# Substitutions in a minibinder against a DUF218 protein

The starting design is a 63-residue minibinder, two helices joined by a loop, set against a DUF218 domain-containing protein from Desulfobacterales.

Target sequence: MDIIIEITDILFATSLSPLLKPEKTDVIVVLGAAVWPGGIPSPSLRRRVLHAVELLQCGRSDVIIFSGGIGKNPPSEAQIMRQLAIEHGVSKDDIIIEEAAKSTFDSAVACSWIICENGWATALIVTDRYHLIRSAFLFRRFGIRVICSAPEDSGFGPRRWKWWYLYTREFLAFPWSIFRVYARKISDLQNKS

Starting binder: QIERIAILFFKIESKMEQEDDIFEDVDDSDDDDSEDVRRDRRELFKLQFEIAEDLFALFLTIA

This is the structural model for those sequences.
Amino acid sequence: MDIIIEITDILFATSLSPLLKPEKTDVIVVLGAAVWPGGIPSPSLRRRVLHAVELLQCGRSDVIIFSGGIGKNPPSEAQIMRQLAIEHGVSKDDIIIEEAAKSTFDSAVACSWIICENGWATALIVTDRYHLIRSAFLFRRFGIRVICSAPEDSGFGPRRWKWWYLYTREFLAFPWSIFRVYARKISDLQNKS
Amino acid sequence: QIERIAILFFKIESKMEQEDDIFEDVDDSDDDDSEDVRRDRRELFKLQFEIAEDLFALFLTIA
């Protein structure tokens, strides 16, 4: 019941976001995507960064966290995102990188720690459209109030079978994310005893 | 039961990592009809079925 209500709230918020006045958040969080050989950002990674830079420049927040570790190809996704943002006029003083995360779950844990250490409570999450619901769910589990935004044309540009694959992957990853959250909370309770 | 949960945890993580690696290669390709892309597509959906089976087993083990 609580999970269904939460998903409905996330869907409502993401569906109405373009129709509502922009809400300022304490921080923008950009979730990583593939880095191609030679340190080249994938098209998805590039779209996410440029979208977040636009949001920052429009005053949606004063700080960006780039989160993403080393996937198949070095350097870390966070480092590439930072470099790209600086090239587009973002001051390095406005950027925090998190480059240990290997999954969306890890990003939520690490970024929530950074957010809490800075006394922040609200985040604007930037990722592709197909990934918004699970990303918002995970950050909300760690006490962060979230607003979501996806780059234009995100999640609907892949060829038909790739699109189907990405959404079915999200469908399977959601129960896995739920398990990861509960397993961590159980572990945290045992350690405090 | 805890040992089985741990085994399933690592299986699911490993397969999701394999998915990401394969999809990155396929996403980089311009030719949907090449034999390499068709092979990788089959492997991606095979991995999804295997992950679904492992998730089902995991939730049965917990229940």

Both binder helices lie along a helical stretch of the target, from Trp161 to Arg180, that is rich in aromatic and basic side chains. The acidic end of the first helix and the adjoining loop sit near the target's Lys72, Arg159 and Lys162. All structures and binding effects here come from computation rather than measurement.

Each trial alters the parent, meaning the best design so far.

## Trial 1: Val26Ala

Binder Val26, late in the first helix, rests against target Trp161 and makes a backbone hydrogen bond to Lys162. Does Val26Ala push predicted affinity up or down?

Result: Down. Alanine only grazes target Lys162, whose salt bridge shifts from binder Asp27 to Asp28. A methyl group is probably too small to cover the tryptophan.

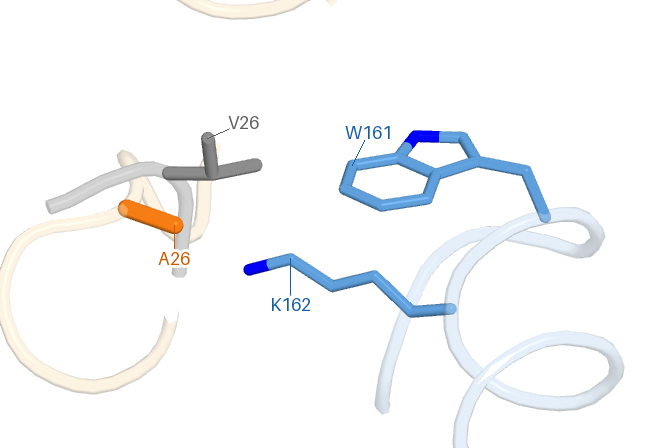
Val26Ala beside target Trp161 and Lys162, with the old side chain gray, the new one orange and target residues blue. In every panel, a dashed line is a polar contact in that particular model; only those that persist from model to model count as bonds in the text.

## Trial 2: Phe23Leu and Arg41Glu

Binder Phe23 touches target Lys162, Tyr165 and Leu166, while binder Arg41 meets target Trp161. Are Phe23Leu and Arg41Glu together expected to enhance or reduce affinity?

Result: Expected to reduce it. Leucine touches target Tyr165 and Arg169, and glutamate still meets Trp161. Binder Asp28 gains contacts, but Val26, Asp32 and Leu55 lose some. Either the missing ring or the reversed charge could be responsible.

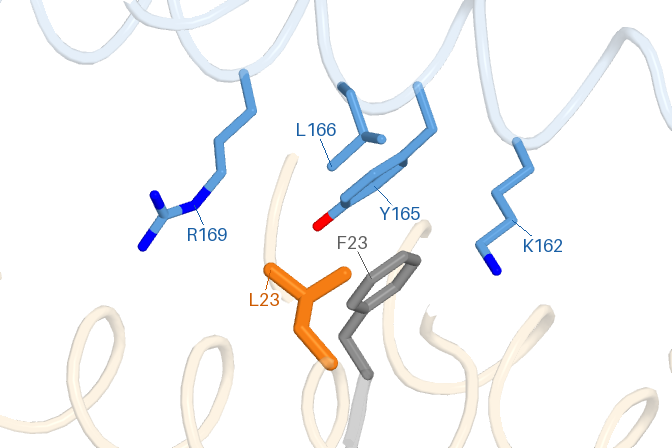
Phe23Leu with target Lys162, Tyr165, Leu166 and Arg169.

## Trial 3: Asp21Gln and Phe59Glu

Binder Asp21 brushes target Lys72, and binder Phe59 lies against target Pro175. Is binding predicted to improve with Asp21Gln and Phe59Glu?

Result: No, it is predicted to worsen. Glutamine remains at the fringe of target Lys72, and glutamate finds no lasting partner. A charge may be unwelcome near the nonpolar proline, though neither substitution is tested alone.

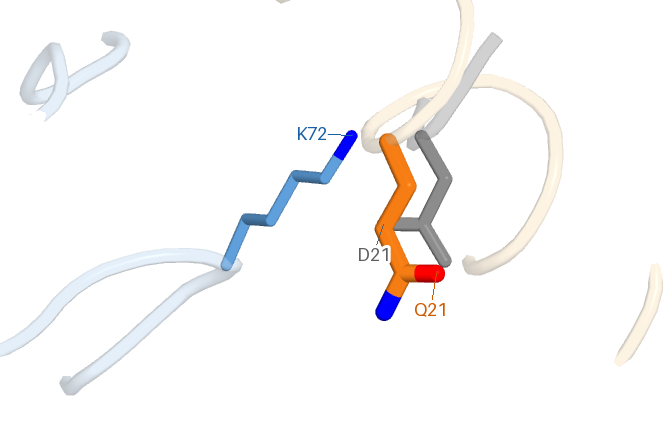
Asp21Gln near target Lys72.

## Trial 4: Met16Phe

Binder Met16, midway along the first helix, contacts target Ala173 and Trp176. Would you expect Met16Phe to move affinity up or down?

Result: Up, in the prediction, and this becomes the parent. Phenylalanine keeps both contacts and also reaches target Arg169. Its broad, rigid ring likely fills the space along the target helix more fully.

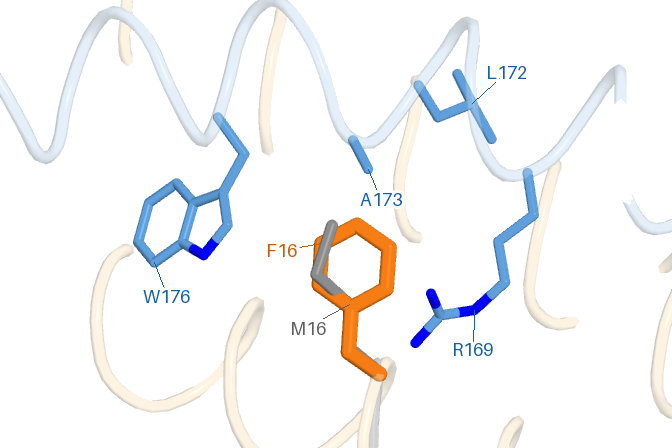
Met16Phe with target Arg169, Leu172, Ala173 and Trp176.

## Trial 5: Phe59Leu

Binder Phe59 meets target Pro175 near the end of the second helix. Is Phe59Leu expected to be affinity-enhancing or affinity-reducing?

Result: Expected to be neither, so the parent stays. Leucine makes no persistent target contact, while binder Glu13 gains a hydrogen bond to target Trp176. The proline contact seems dispensable, at least with a nonpolar replacement.

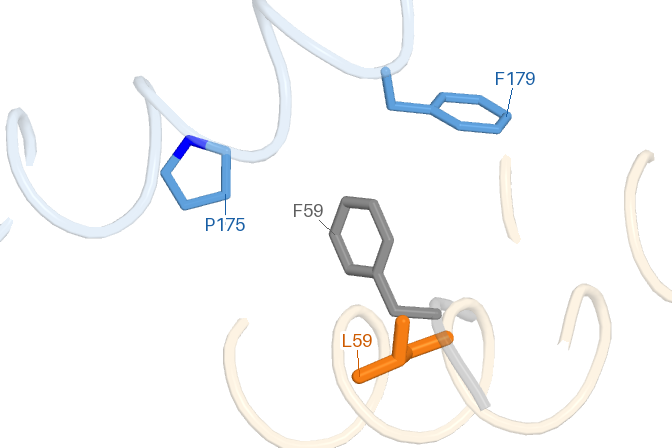
Phe59Leu near target Pro175 and Phe179.

## Trial 6: Glu13Gln

Binder Glu13, in the first helix, leans on target Trp176 and forms a salt bridge with Arg180. Does the modelled binder bind better with Glu13Gln?

Result: Yes, predicted binding is better, and the substitution is carried forward. Glutamine only skims those two residues. Elsewhere, binder Asp25 gains bonds to target Ser44 and Lys162, while some other packing is lost. The contacts do not clearly explain the gain.

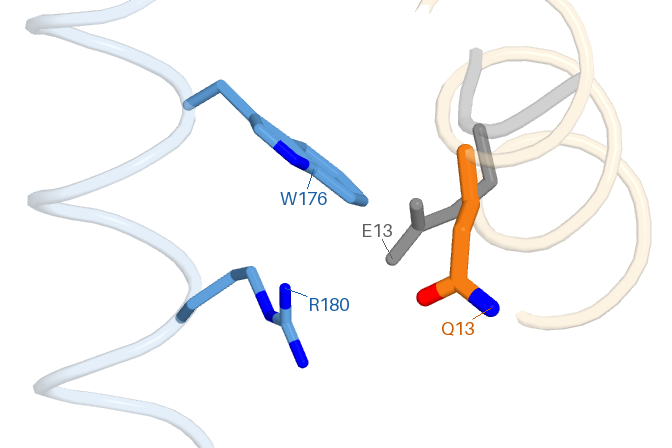
Glu13Gln beside target Trp176 and Arg180.

## Trial 7: Phe45Met

Binder Phe45, in the second helix, sits against target Tyr165. Which way do you think Phe45Met shifts computed affinity?

Result: Neither way, it seems, and the parent stays. Methionine has no consistent target contact. Other binder residues also cover the tyrosine, which may make this ring expendable.

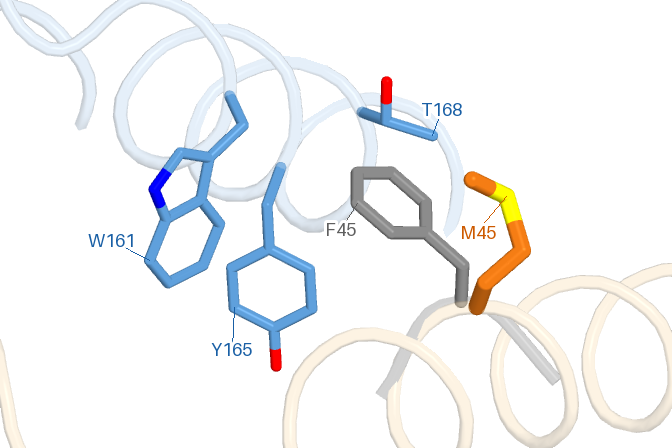
Phe45Met with target Trp161, Tyr165 and Thr168.

## Trial 8: Asp32Asn

In the parent's loop, Asp32 makes only glancing contact with target Arg159. Should we expect Asp32Asn to enhance or reduce affinity?

Result: Neither is expected, and aspartate stays. Asparagine touches the arginine just as lightly, suggesting that this charge contributes little.

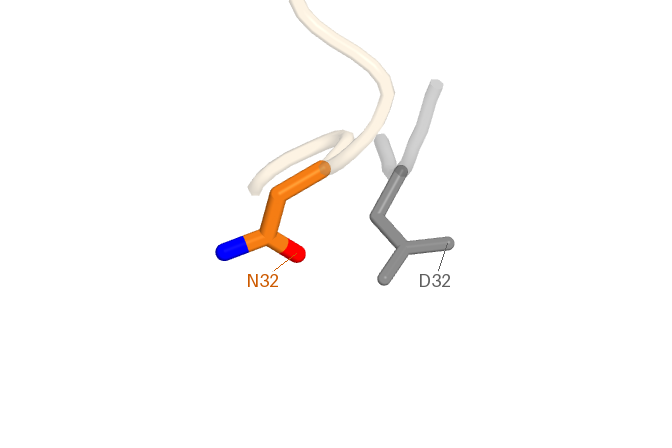
Asp32Asn, with no target residue close enough to draw.

## Trial 9: Leu58Asn

Binder Leu58, in the second helix, nestles against target Trp176 and Phe179. Is the binder predicted to bind better with Leu58Asn?

Result: No, predicted binding is far worse. The variant cannot be placed reliably on the target. A polar amide between aromatic rings would probably give up water without gaining hydrogen bonds in return.

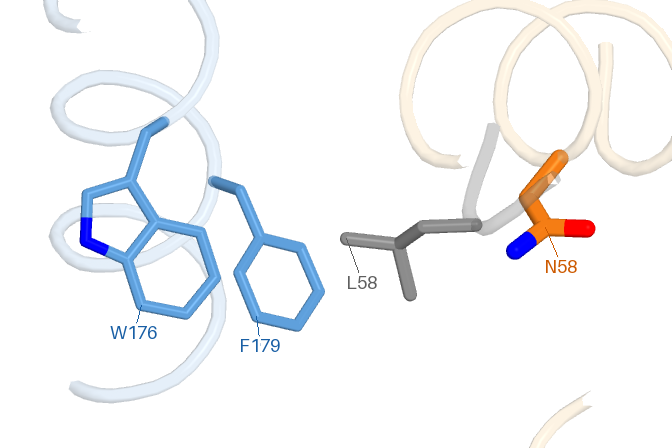
Leu58Asn laid onto the parent's pose, with target Trp176 and Phe179.

## Trial 10: Glu24Val and Asp28Tyr

Late in the first helix, binder Glu24 makes a backbone hydrogen bond to target Trp36. Binder Asp28 touches target Pro158, hydrogen-bonds to Trp163 and pairs with Lys162. Do Glu24Val and Asp28Tyr send predicted affinity up or down?

Result: Up, and both enter the parent. Valine rests on target Lys72, and tyrosine on Trp36 and Pro37. Binder Asp21 and Asp25 also engage target Lys72, with Asp25 leaving target Ser44 and Lys162. The new nonpolar packing plausibly helps, but neither substitution can be credited alone.

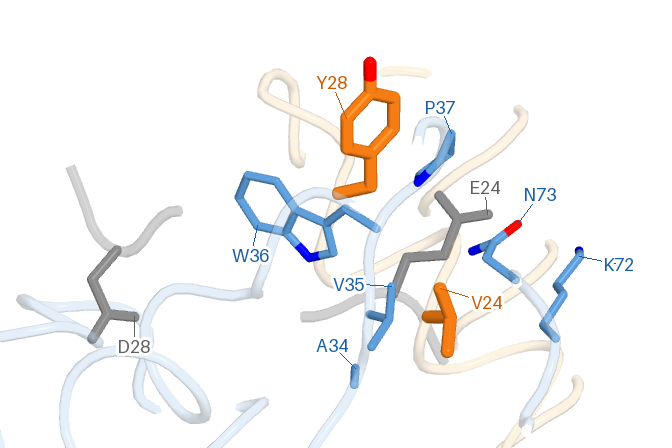
Glu24Val and Asp28Tyr near target Trp36, Pro37 and Lys72, with the old binder laid onto the new pose.

## Trial 11: Asp30Gly

Asp30, in the binder's loop, scarcely reaches target Arg159. Is Asp30Gly expected to strengthen or weaken binding?

Result: Expected to weaken it greatly. No dependable bound arrangement emerges. So faint a contact does not explain this; glycine may instead loosen the loop that positions the helices.

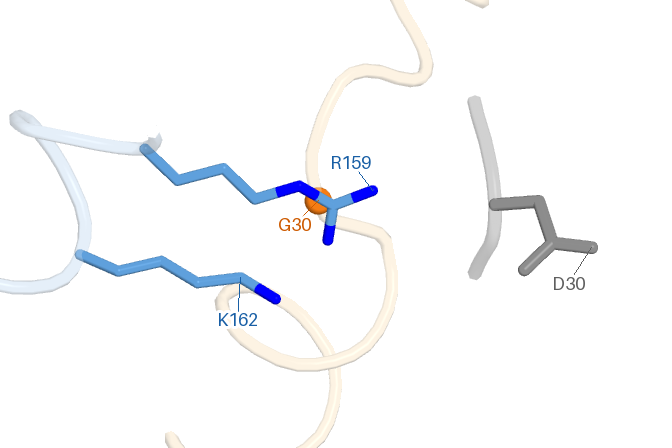
Asp30Gly laid onto the parent's pose, with target Arg159 and Lys162.

## Trial 12: Phe59Tyr

Binder Phe59 still rests on target Pro175. Does adding a hydroxyl through Phe59Tyr give better predicted binding?

Result: No, worse. Tyrosine holds no stable contact, and binder Asp21 and Asp27 lose target Lys72 and Trp36, respectively. Leucine gives up the proline without penalty, so added polarity is the likelier problem, consistent with the glutamate in trial 3.

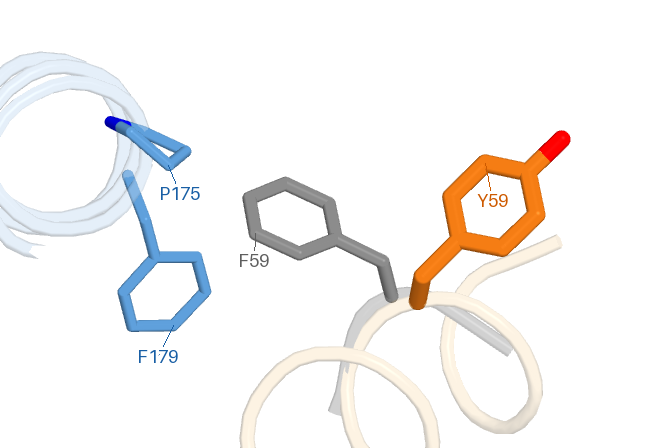
Phe59Tyr near target Pro175 and Phe179.

## Trial 13: Ile7Glu

Binder Ile7, early in the first helix, has no regular target partner. In your view, does Ile7Glu raise or lower modelled affinity?

Result: Neither, it seems, and the parent stays. Glutamate also remains clear of the target, which probably explains why so different a side chain is tolerated.

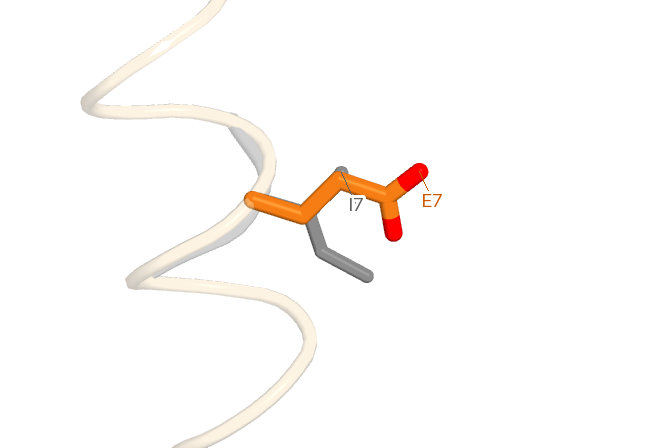
Ile7Glu, with no target residue near enough to show.

## Trial 14: Glu19Met

Binder Glu19, in the first helix, touches and hydrogen-bonds to target Tyr165 and forms a salt bridge with Arg169. Is Glu19Met expected to enhance or reduce affinity?

Result: Expected to do neither, so glutamate stays. Methionine keeps the tyrosine packing but loses both polar bonds. Those bonds may add little, perhaps because binder Asp20 also pairs with target Arg169.

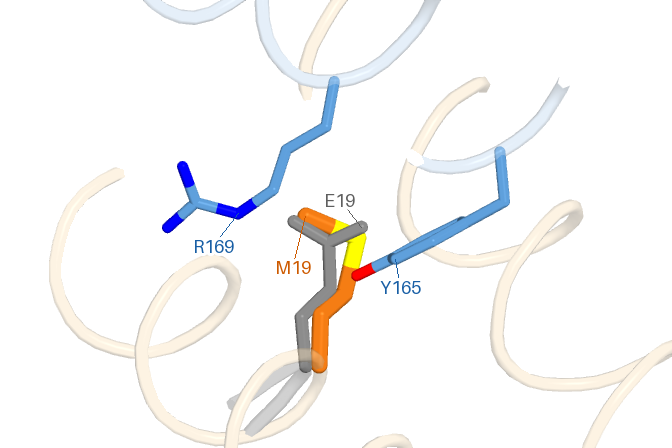
Glu19Met beside target Tyr165 and Arg169.

## Trial 15: Ile12Ala

Binder Ile12, in the first helix, presses against target Trp176. Is computed binding better with Ile12Ala?

Result: No, far worse. Alanine still touches the tryptophan, but binder Leu58 no longer does. Isoleucine's bulk likely supports the packing of both helices around that ring.

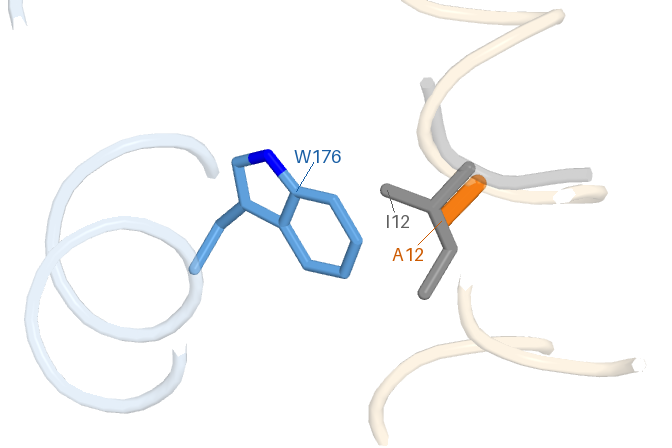
Ile12Ala beside target Trp176.

## Trial 16: Leu55Ser

Binder Leu55, in the second helix, spans target Leu172 and Trp176. Does Leu55Ser push predicted affinity up or down?

Result: Sharply down. Serine makes no lasting contact, and binder Leu58 and Phe59 lose target Trp176 and Pro175, respectively. A small polar side chain probably leaves a gap that unsettles the hydrophobic cluster.

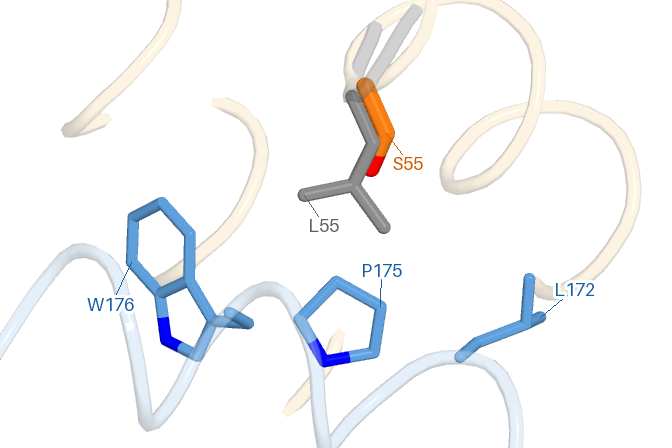
Leu55Ser with target Leu172, Pro175 and Trp176.

## Trial 17: Asp30Gly and Phe59Tyr

Binder Asp30 grazes target Arg159, and binder Phe59 contacts target Pro175. Are Asp30Gly and Phe59Tyr together expected to enhance or reduce affinity?

Result: Expected to reduce it greatly. The binder's placement is too uncertain to assign contacts. This resembles Asp30Gly alone, so the loop substitution is probably enough to account for it.

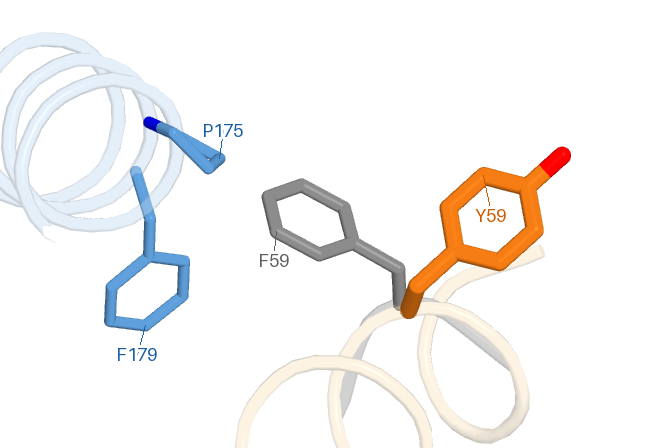
Phe59Tyr, with the variant laid onto the parent's pose near target Pro175 and Phe179.

## The final design

The best design comes from trial 10 and carries Glu13Gln, Met16Phe, Glu24Val and Asp28Tyr. It is predicted to bind far better than the starting design, with a confidently modelled interface.

Final binder: QIERIAILFFKIQSKFEQEDDIFVDVDYSDDDDSEDVRRDRRELFKLQFEIAEDLFALFLTIA

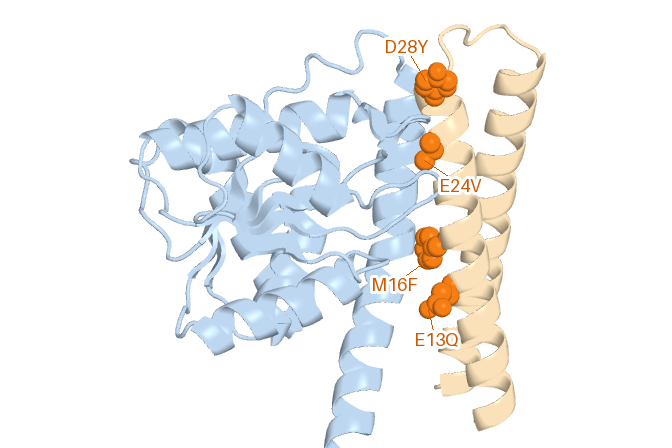
The final complex, with the target pale blue, the binder pale orange and side chains that differ from the start as orange spheres.

## What this target wants from a binder

The predictions favor substantial nonpolar side chains around target Leu172, Trp176 and Phe179. Binder Ile12, Phe16, Leu55 and Leu58 carry this patch, alongside the untested Phe9, Ile51 and Ile62. An aromatic ring suits binder position 16, and glutamine is preferred to glutamate at 13.

Farther along, the predictions favor binder Val26 against target Trp161, and the binder pair Val24 and Tyr28 against target Lys72, Trp36 and Pro37. Binder Phe23 and Gln48 cover target Tyr165, though their individual contributions are untested. Binder positions 7, 19, 32 and 45 tolerate the substitutions tried, so a visible contact is not always a necessary one.

On the binder, the predictions argue against shrinking positions 12 or 26, placing polar groups at 55, 58 or 59, combining Phe23Leu with Arg41Glu, and putting glycine at loop position 30.